# Design review: a minibinder for an archaeal PIN domain-containing protein

The starting design was an 82-residue helical minibinder that lay against its target, an archaeal PIN domain-containing protein, mainly through its first helix. Predictions, not measurements, supplied every structure and outcome described here.

Target sequence: MFLIDTNIFLEIMLQQEKKEKCKRFLRENIGKLKISDFSLHSIGVILFKLGKLDYFGKFIEDILPNIDLLALDIDLYKNLPKIVEEMNLDFDDSYHYLLAKSNKLKIVTMDSDFEKIKDVEIIFL

Starting binder: MTEEEREEEREKLRQKFRKVFYKALRMAGNSPPALRMLKFLIKARDEVLETEDIEKLKILLRIAKEILKKIIKEQRERRKKQ

Here is the predicted structure of the unmutated complex.
């Protein structure tokens, strides 16, 4: 089961360099994909800022029905300050680390900052 | 420098650009100055996608880093006025 980083979706929607690699990963792993509540909200905010809310509509229609939405258990939020300090990750990355760890998920990302994580499997695209 | 070493350097520069690009998208506010900065950032991204010239990639990365600095500064100044 895979927790998909926000930027994997944006790579596709903004037609970035790795668009096709990201699309292939999602297509090949349908039924195993998770998105965080933070990532979903971030995609909407970013597309709004770019004047591309029609892209968000297409994301909702085409991609989101095949992906489970996850939120961090409220009881686990107290652990975030320690994780931020110990892992030297920003808050958003620490959220996704803890979400993946607590749900036994693999993280799929293009961000090399995740290389320091050793107790969650990281798939780099 | 071999072609293999040049391609490794291009990939390194593109990876750094991607990181800066997404950070800027996340941090920018909705103000007209911030949106103009994102517009310039998108133009720089388009050039990154079209070039294999290492010196041009270095220039584009420098531009993206300066845009990110301005976005961060703009966000700090808006918070102080609130």
């Amino acid at each position: 089961m895979f927790l998909i980083d926000t930027n994997i979706f944006l790579e596709i929607m903004l037609q970035q360099e790795k668009k096709e690699k990201c699309k292939r990963f999602l297509r090949e792993n349908i039924g195993k994909l998770k998105i965080s509540d933070f990532s979903l909200h971030s995609i909407g905010v970013i597309l709004f800022k770019l004047g591309k809310l029609d892209y968000f509509g297409k994301f909702i229609e085409d991609i989101l029905p095949n992906i489970d939405l996850l939120a961090l258990d409220i009881d686990l939020y107290k652990n975030l300050p320690k994780i931020v300090e110990e892992m030297n990750l920003d808050f958003d990355d620490s959220y996704h680390y803890l979400l993946a760890k607590s749900n036994k998920l693999k993280i799929v990302t293009m961000d090399s900052d995740f290389e320091k994580i050793k107790d969650v499997e990281i798939i780099f695209l | 420098m071999t072609e293999e070493e040049r391609e490794e350097e291009r990939e390194k520069l593109r990876q750094k650009f991607r990181k800066v690009f997404y950070k800027a998208l996340r941090m920018a506010g909705n103000s007209p100055p911030a949106l103009r900065m994102l517009k310039f950032l998108i133009k720089a991204r388009d050039e990154v996608l079209e070039t294999e010239d290492i010196e041009k990639l270095k220039i584009l990365l420098r531009i993206a880093k300066e845009i990110l600095k301005k976005i961060i500064k703009e966000q700090r100044e808006r918070r102080k006025k609130q």

Along that helix, binder Tyr22 and Leu25 met hydrophobic target residues, while Arg18, Lys19 and Arg26 paired with acidic ones. The second helix added contacts around target Gln16 and Leu50. All edits below were in the binder, and each variant was built from and compared with the working design, the best one so far.

## 1. Gln15Asp/Tyr22Trp/Asn30Phe/Arg45Tyr

Binder Tyr22 had packed against target Asn7 and Leu10 and hydrogen-bonded to target Glu11. Binder Arg45 had hydrogen-bonded to target Gln16 and the Leu14 backbone, while binder Gln15 and Asn30 only grazed the surface. The variant's predicted affinity was far lower. No reliable pose emerged, and tryptophan's bulk was one possible cause.

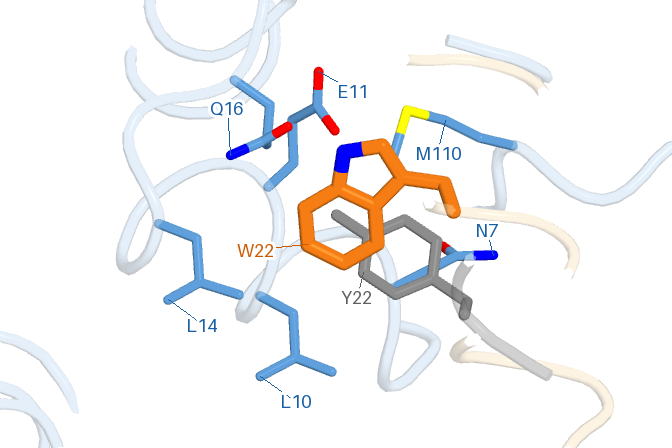
Tyr22Trp near target Asn7, Leu10 and Glu11, with the old side chain gray, the new one orange and target residues blue. Throughout, dashed lines are the polar contacts of just the one model drawn; the description keeps to bonds found in a majority of the models.

## 2. Gln15Asn/Arg26Ile/Asn30Asp

Binder Arg26 had formed salt bridges with target Asp90 and Asp92, whereas the other edited residues were peripheral. Modelled binding dropped sharply, with no dependable pose. Isoleucine cannot pair with aspartates, making the lost charge a likely contributor.

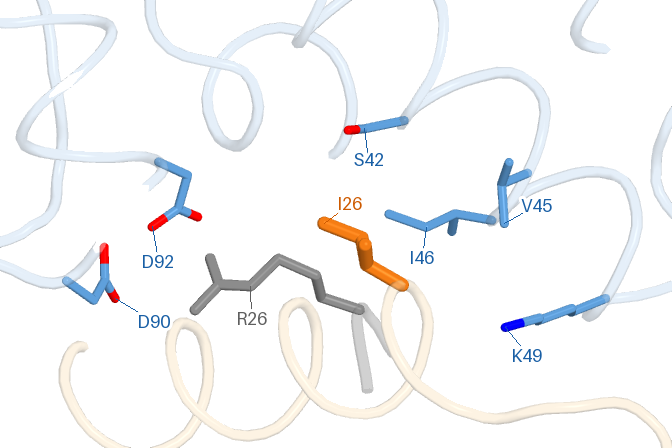
Arg26Ile near target Ile46, Asp90 and Asp92.

## 3. Tyr22Val/Arg26Lys/Ala28Thr/Leu38Asp

Besides Tyr22 and Arg26, this variant replaced binder Ala28, whose backbone had hydrogen-bonded to target Lys49, and Leu38, which had rested against target Leu50. The predicted change was a large decrease in binding, and placement was uncertain. Lysine retained the charge at 26, but the smaller valine and the new aspartate may have spoiled hydrophobic packing.

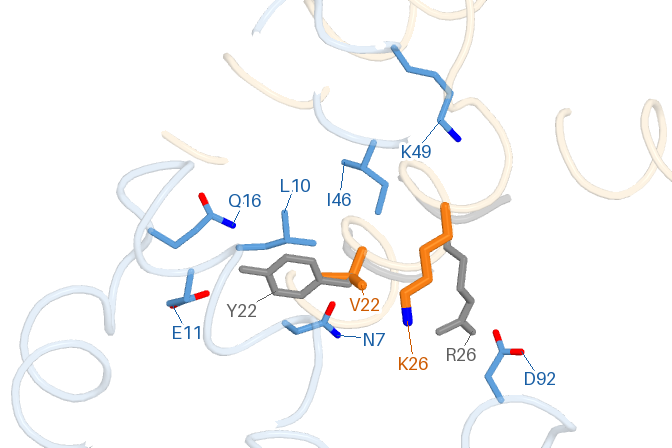
Tyr22Val and Arg26Lys laid onto the earlier pose, near target Leu10, Glu11 and Asp92.

## 4. Tyr22His/Ala28Trp/Leu38Glu/Leu49Ser

Binder Tyr22, Ala28 and Leu38 had met target Leu10, Lys49 and Leu50 respectively, and binder Leu49 had leaned on target Glu17. The variant showed a loss of predicted affinity. In a shifted pose, binder His22 packed against target Leu10 and Ile46, and binder Glu38 paired with target Lys49, but the new tryptophan and serine made little contact. The added salt bridge apparently could not offset the other changes.

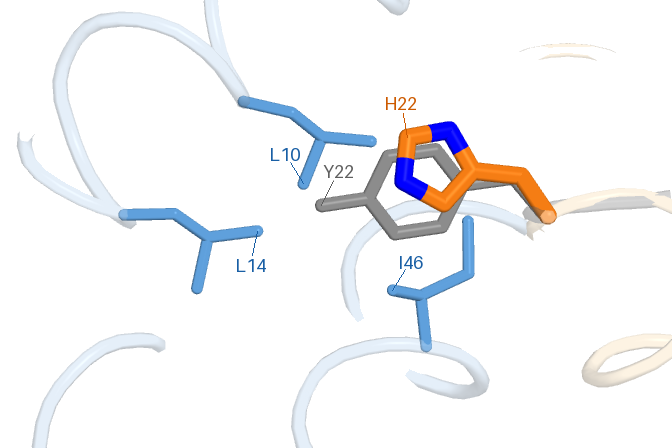
Tyr22His near target Leu10, Leu14 and Ile46, with the old binder laid onto the new pose.

## 5. Lys19Leu/Phe21Tyr/Tyr22Phe/Leu38Phe

Binder Lys19 had paired with target Asp113, and binder Phe21 had packed against target Leu14 and Gln16. Binder Tyr22 and Leu38 had met target Leu10 and Leu50. With these edits, binding was expected to go down steeply, and no trustworthy pose remained. The aromatic swaps were conservative, but placing leucine beside an acidic patch may have been costly.

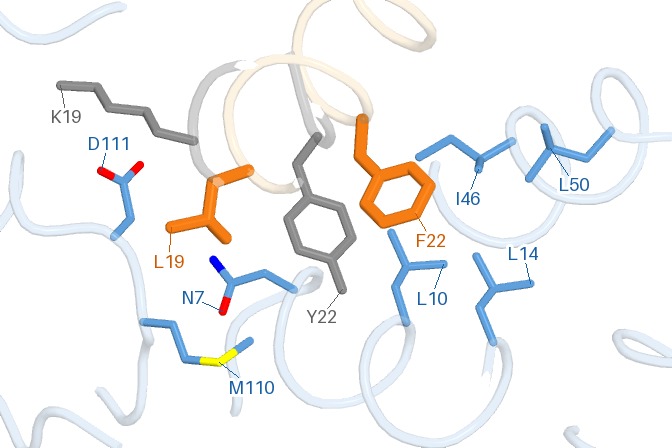
Tyr22Phe and Lys19Leu near target Leu10, Met110 and Asp111.

## 6. Glu11Ala/Arg18His/Lys19His/Arg45Gln

Binder Glu11 had sat near the like-charged target Glu17. Binder Arg18 had paired with target Glu11 and Glu17, binder Lys19 with target Asp113, and binder Arg45 had hydrogen-bonded to target Gln16. Carrying these edits, the binder was badly impaired in predicted binding.

The pose shifted. Binder His18 and Gln45 hydrogen-bonded to target Gln16, and binder His19 to target Asp111. Histidine is mostly neutral, so the lost salt bridges probably outweighed any relief from repulsion.

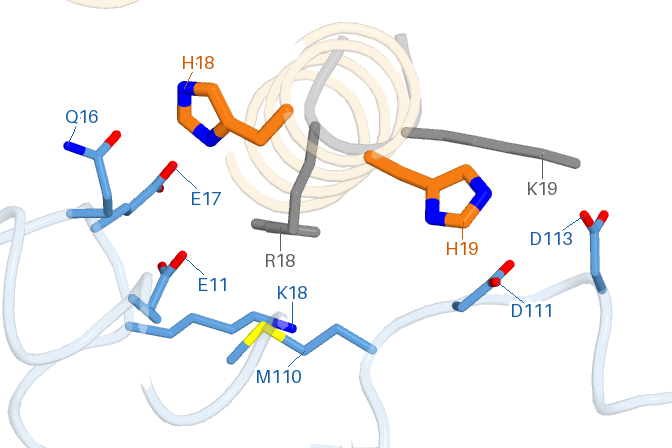
Arg18His and Lys19His near target Glu11, Gln16, Glu17, Asp111 and Asp113.

## 7. Arg14Ala/Gly29Pro/Leu38Val

Binder Arg14 and Gly29 had only brushed target Glu17 and Lys49, while binder Leu38 had packed against target Leu50. Predicted affinity was similar, and the working design stayed as it was. Binder Val38 and Pro29 made no lasting contact, but a shifted pose paired binder Arg10 with target Glu17 and binder Glu11 with target Lys18. The Leu38 contact thus seemed dispensable, or at least replaceable.

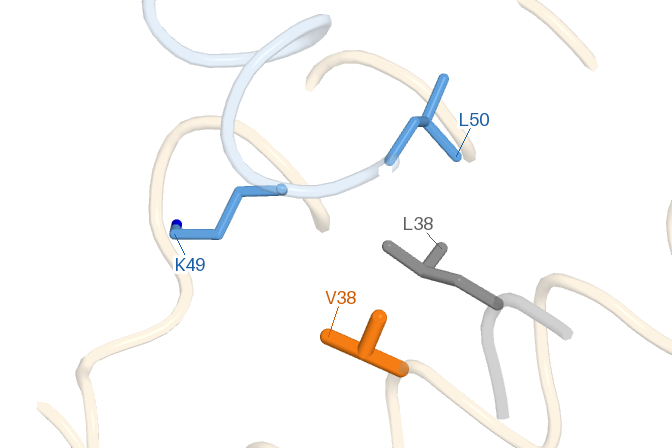
Leu38Val near target Lys49 and Leu50.

## 8. Glu11Asp/Phe21Ile/Tyr22Glu/Leu25Ala

Binder Phe21, Tyr22 and Leu25 had together covered target Leu10, Leu14, Ile46 and Leu50, while binder Glu11 lay near target Glu17. Modelled binding fell a long way, without a credible pose. The edits probably stripped too much hydrophobic surface and brought a negative charge close to target Glu11.

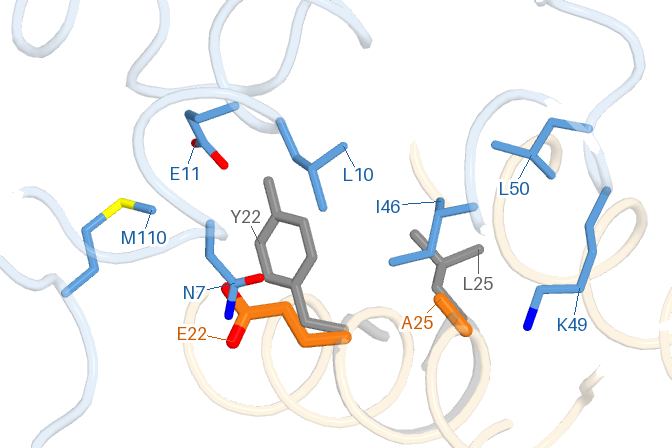
Tyr22Glu and Leu25Ala laid onto the earlier pose, near target Leu10, Glu11, Ile46 and Leu50.

## 9. Arg18Leu/Tyr22Ser/Arg26Gln/Arg45Tyr

Binder Arg18 and Arg26 had supplied salt bridges, binder Tyr22 had covered target Leu10, and binder Arg45 had reached target Gln16. The prediction was a large decrease in binding, with no settled pose. Charge pairing and aromatic packing were removed together, so their costs could not be separated.

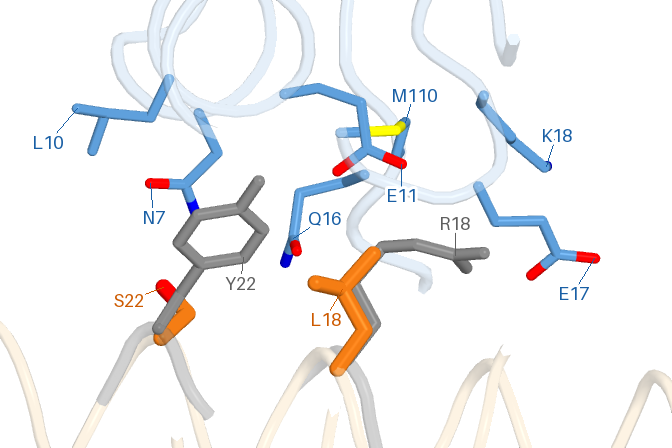
Tyr22Ser and Arg18Leu laid onto the earlier pose, near target Leu10, Glu11 and Glu17.

## 10. Glu11Phe/Met27Ala/Leu35Arg

Binder Glu11 had faced the negative charge of target Glu17, binder Leu35 had packed against target Lys49, and binder Met27 had made no regular contact. The variant showed a large gain in predicted affinity and became the working design, carrying all its edits forward.

Binder Phe11 packed against target Glu17, Lys18 and Met110, while binder Ala27 and Arg35 had no steady partners. The pose shifted, letting binder Arg14 pair with target Glu17 and binder Gln15 hydrogen-bond to target Glu11. Trading repulsion for a ring against methionine and the aliphatic stems of charged side chains was a plausible explanation, although no variant isolated that edit.

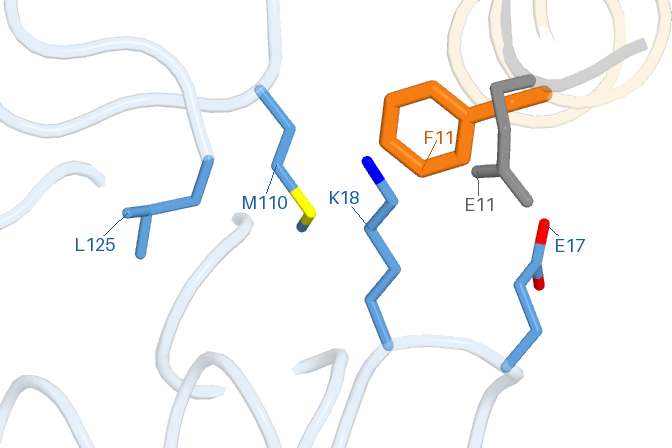
Glu11Phe near target Glu17, Lys18 and Met110, with the old binder laid onto the new pose.

## 11. Phe11Tyr/Tyr22Ala/Leu25Ile/Arg26Gln

In the new working design, binder Tyr22 had covered target Leu10, Leu14 and Ile46, and binder Leu25 target Ile46, Lys49 and Leu50. Binder Arg26 had lain along target Phe38, Ser42 and Ile46 while pairing with Asp92, and binder Phe11 had met target Met110. Binding was expected to go down sharply, and the pose was unresolved. Losing the central ring and a nearby charge probably mattered most.

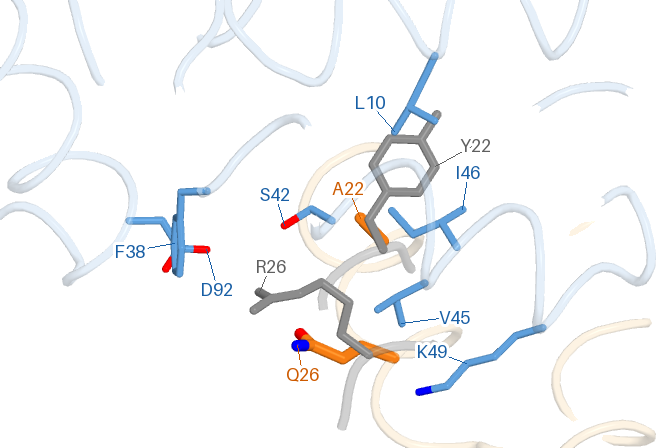
Arg26Gln and Tyr22Ala near target Leu10, Phe38, Ile46 and Asp92.

## 12. Lys19Asn/Tyr22Lys/Leu25Val/Arg26Ile

Binder Lys19 had engaged target Asp90, Asp93, Asp111 and Asp113, and binder Tyr22, Leu25 and Arg26 had surrounded target Ile46. Carrying these edits, the binder was severely impaired in modelled binding and lacked a reliable placement. Charge had been withdrawn from acidic sites and added at a hydrophobic one, a likely mismatch.

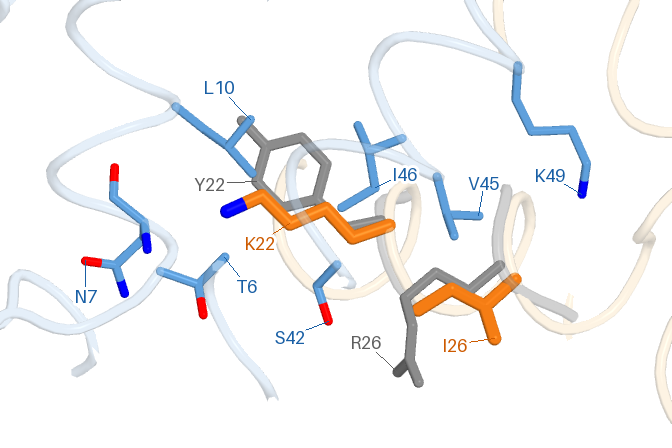
Arg26Ile and Tyr22Lys laid onto the earlier pose, near target Leu10, Ser42 and Ile46.

## 13. Phe11Val/Arg18His/Arg26Lys/Arg45Met

Binder Phe11 had packed against target Met110, and binder Arg45 had hydrogen-bonded to target Gln16. Binder Arg18 had paired with target Glu11 and Glu17, and binder Arg26 with target Asp92. Predicted affinity was much lower, with no convincing pose. Keeping a positive charge at 26 was insufficient here, perhaps because the ring at 11 and the charge at 18 were gone.

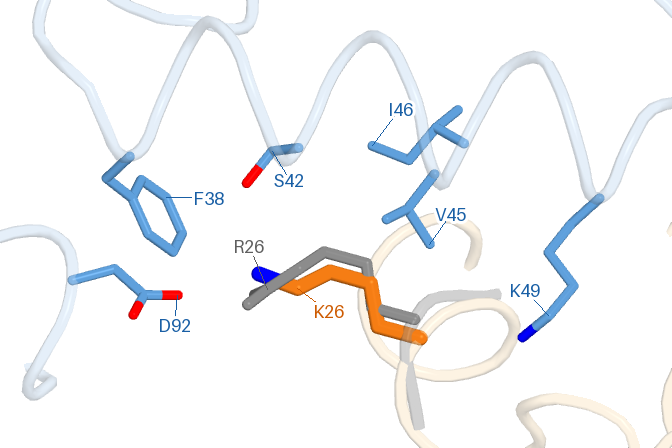
Arg26Lys laid onto the earlier pose, near target Phe38, Ile46 and Asp92.

## 14. Phe11Thr/Phe21Tyr/Leu25Phe/Ala28Tyr

Binder Phe21, Leu25 and Ala28 had clustered around target Lys49 and Leu50, with binder Phe11 farther off at target Met110. Modelled binding dropped heavily, and no pose could be trusted. Larger side chains may have crowded the cluster while threonine gave up packing at 11.

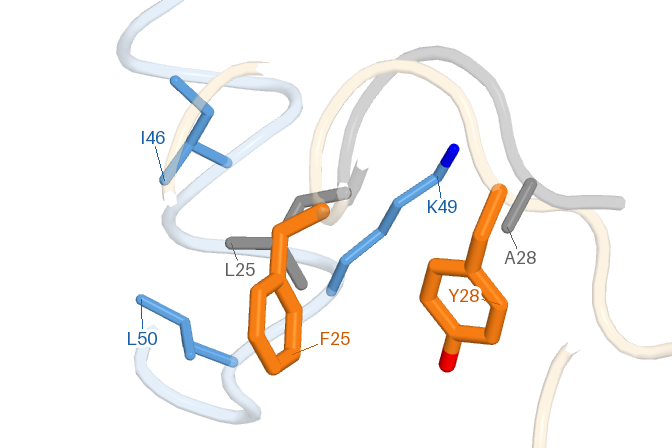
Leu25Phe and Ala28Tyr near target Ile46, Lys49 and Leu50.

## 15. Arg18Val/Arg26Val/Ala28Pro

Binder Arg18 and Arg26 had paired with target Glu11, Glu17 and Asp92, and the binder's Ala28 backbone had hydrogen-bonded to target Lys49. Predicted binding decreased greatly.

Binder Val26 still packed against target Ser42, Val45 and Ile46, but binder Val18 only skimmed target Gln16. Binder Pro28 lost contact, and the neighboring Ala27 took over the backbone bond. With that bond replaced, the missing salt bridges were the likelier cause.

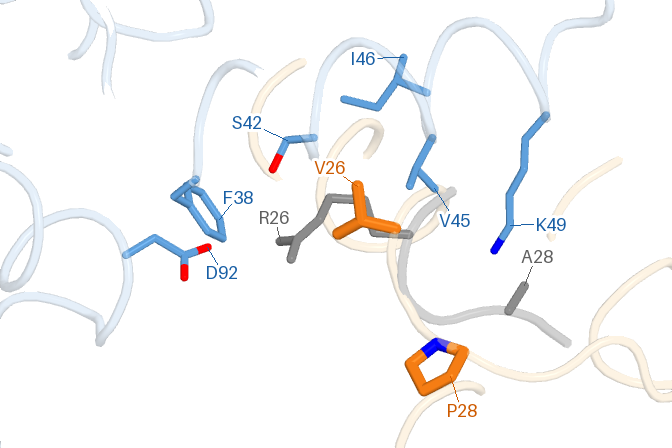
Arg26Val and Ala28Pro near target Ser42, Ile46, Lys49 and Asp92.

## 16. Arg18Asp/Phe21Trp/Arg26Glu/Leu49Gln

Binder Arg18 and Arg26 had faced target carboxylates, binder Phe21 had rested on target Leu50, and binder Leu49 had grazed target Gln16. The variant suffered a large loss of predicted affinity and had no clear pose. Reversing both charges probably turned attraction into repulsion.

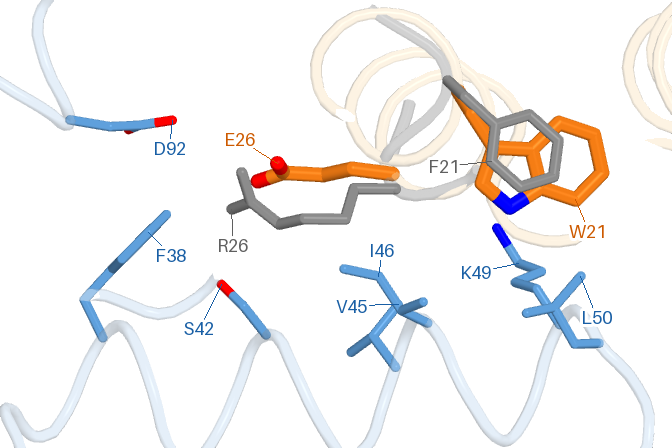
Arg26Glu and Phe21Trp laid onto the earlier pose, near target Ile46, Leu50 and Asp92.

## 17. Ala28Gly/Arg45Phe/Val48Leu/Asp53Ser

The binder's Ala28 backbone had hydrogen-bonded to target Lys49, and binder Arg45 to target Gln16. Binder Val48 and Asp53 had no steady contacts. With these edits, binding was expected to go up, and the variant became the working design.

Binder Phe45 packed against target Leu14 and Gln16, and the unchanged binder Leu49 settled against target Gln16 and Glu17. Binder Gly28 and Leu48 made only glancing contact, and Ser53 had no steady partner. Better second-helix packing seemed to outweigh several lost hydrogen bonds, though no edit could be credited alone. Tyrosine at 45 had appeared only in variants that also replaced Tyr22, so those said little about a ring here.

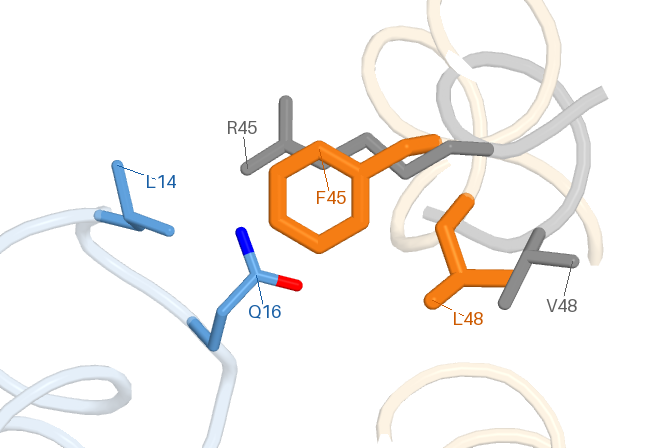
Arg45Phe and Val48Leu near target Leu14 and Gln16.

## 18. Pro33Lys/Phe45Met/Leu49Gln

Binder Phe45 and Leu49 had together covered target Leu14, Gln16 and Glu17, while binder Pro33 had no regular partner. Carrying these edits, the binder was strongly impaired in predicted binding. Binder Met45 and Gln49 merely brushed target Gln16, and binder Lys33 made no lasting contact. Binder Arg18 lost its salt bridge to target Glu11, although binder Lys12 gained one to target Glu115. This supported a role for the second-helix packing.

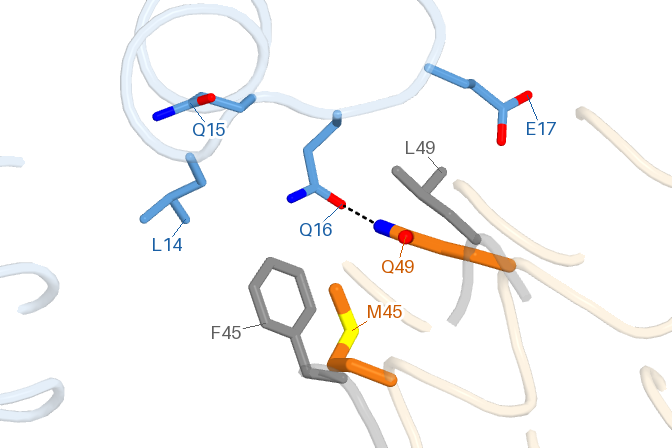
Leu49Gln and Phe45Met near target Leu14, Gln16 and Glu17.

## 19. Arg18Ala/Tyr22Leu/Lys23Glu/Arg26Leu

Binder Arg18 had paired with target Glu11 and Glu17, binder Lys23 with target Asp90, and binder Arg26 with target Asp92. Binder Tyr22 had covered target Leu10, Leu14 and Ile46. Predicted affinity was far lower, with no dependable pose. Hydrophobic replacements apparently could not make up for removing and reversing positive charges.

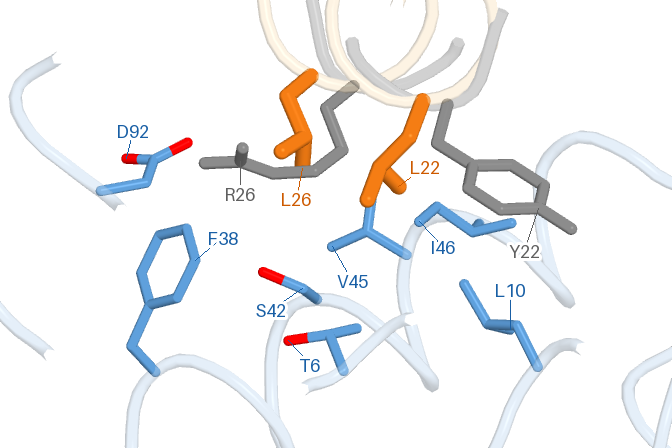
Arg26Leu and Tyr22Leu laid onto the earlier pose, near target Leu10, Phe38, Ile46 and Asp92.

## The final design and what the target favored

The best design was variant 17, which carried Glu11Phe/Met27Ala/Ala28Gly/Leu35Arg/Arg45Phe/Val48Leu/Asp53Ser. It was predicted to bind far better than the start, through a confidently modelled interface.

Final binder: MTEEEREEERFKLRQKFRKVFYKALRAGGNSPPARRMLKFLIKAFDELLETESIEKLKILLRIAKEILKKIIKEQRERRKKQ

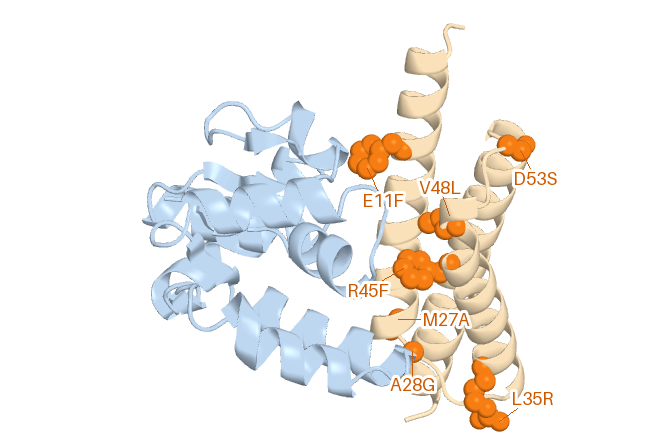
The whole final complex, with the target pale blue, the binder pale orange and side chains that differ from the start as orange spheres.

The predictions favored a hydrophobic center flanked by long, positively charged side chains. Binder Tyr22 covered target Leu10, Leu14 and Ile46, while binder Phe21, Leu25 and Ile42 gathered around target Leu50. Binder Arg14 and Arg18 met the target's glutamate patch (Glu11 and Glu17), binder Lys19 and Lys23 its aspartate cluster around Asp90, and binder Arg26 combined packing with a salt bridge to target Asp92.

At the edges, the predictions favored phenylalanine at binder position 11, against target Met110, and at 45, against target Leu14 and Gln16, with Leu49 alongside. They disfavored neutral or acidic residues at binder positions 18, 19 and 26, and added bulk around 25 and 28. Every variant that replaced Tyr22 or Arg26 also had weaker predicted binding. Since edits always came in groups, these preferences were inferences from combinations.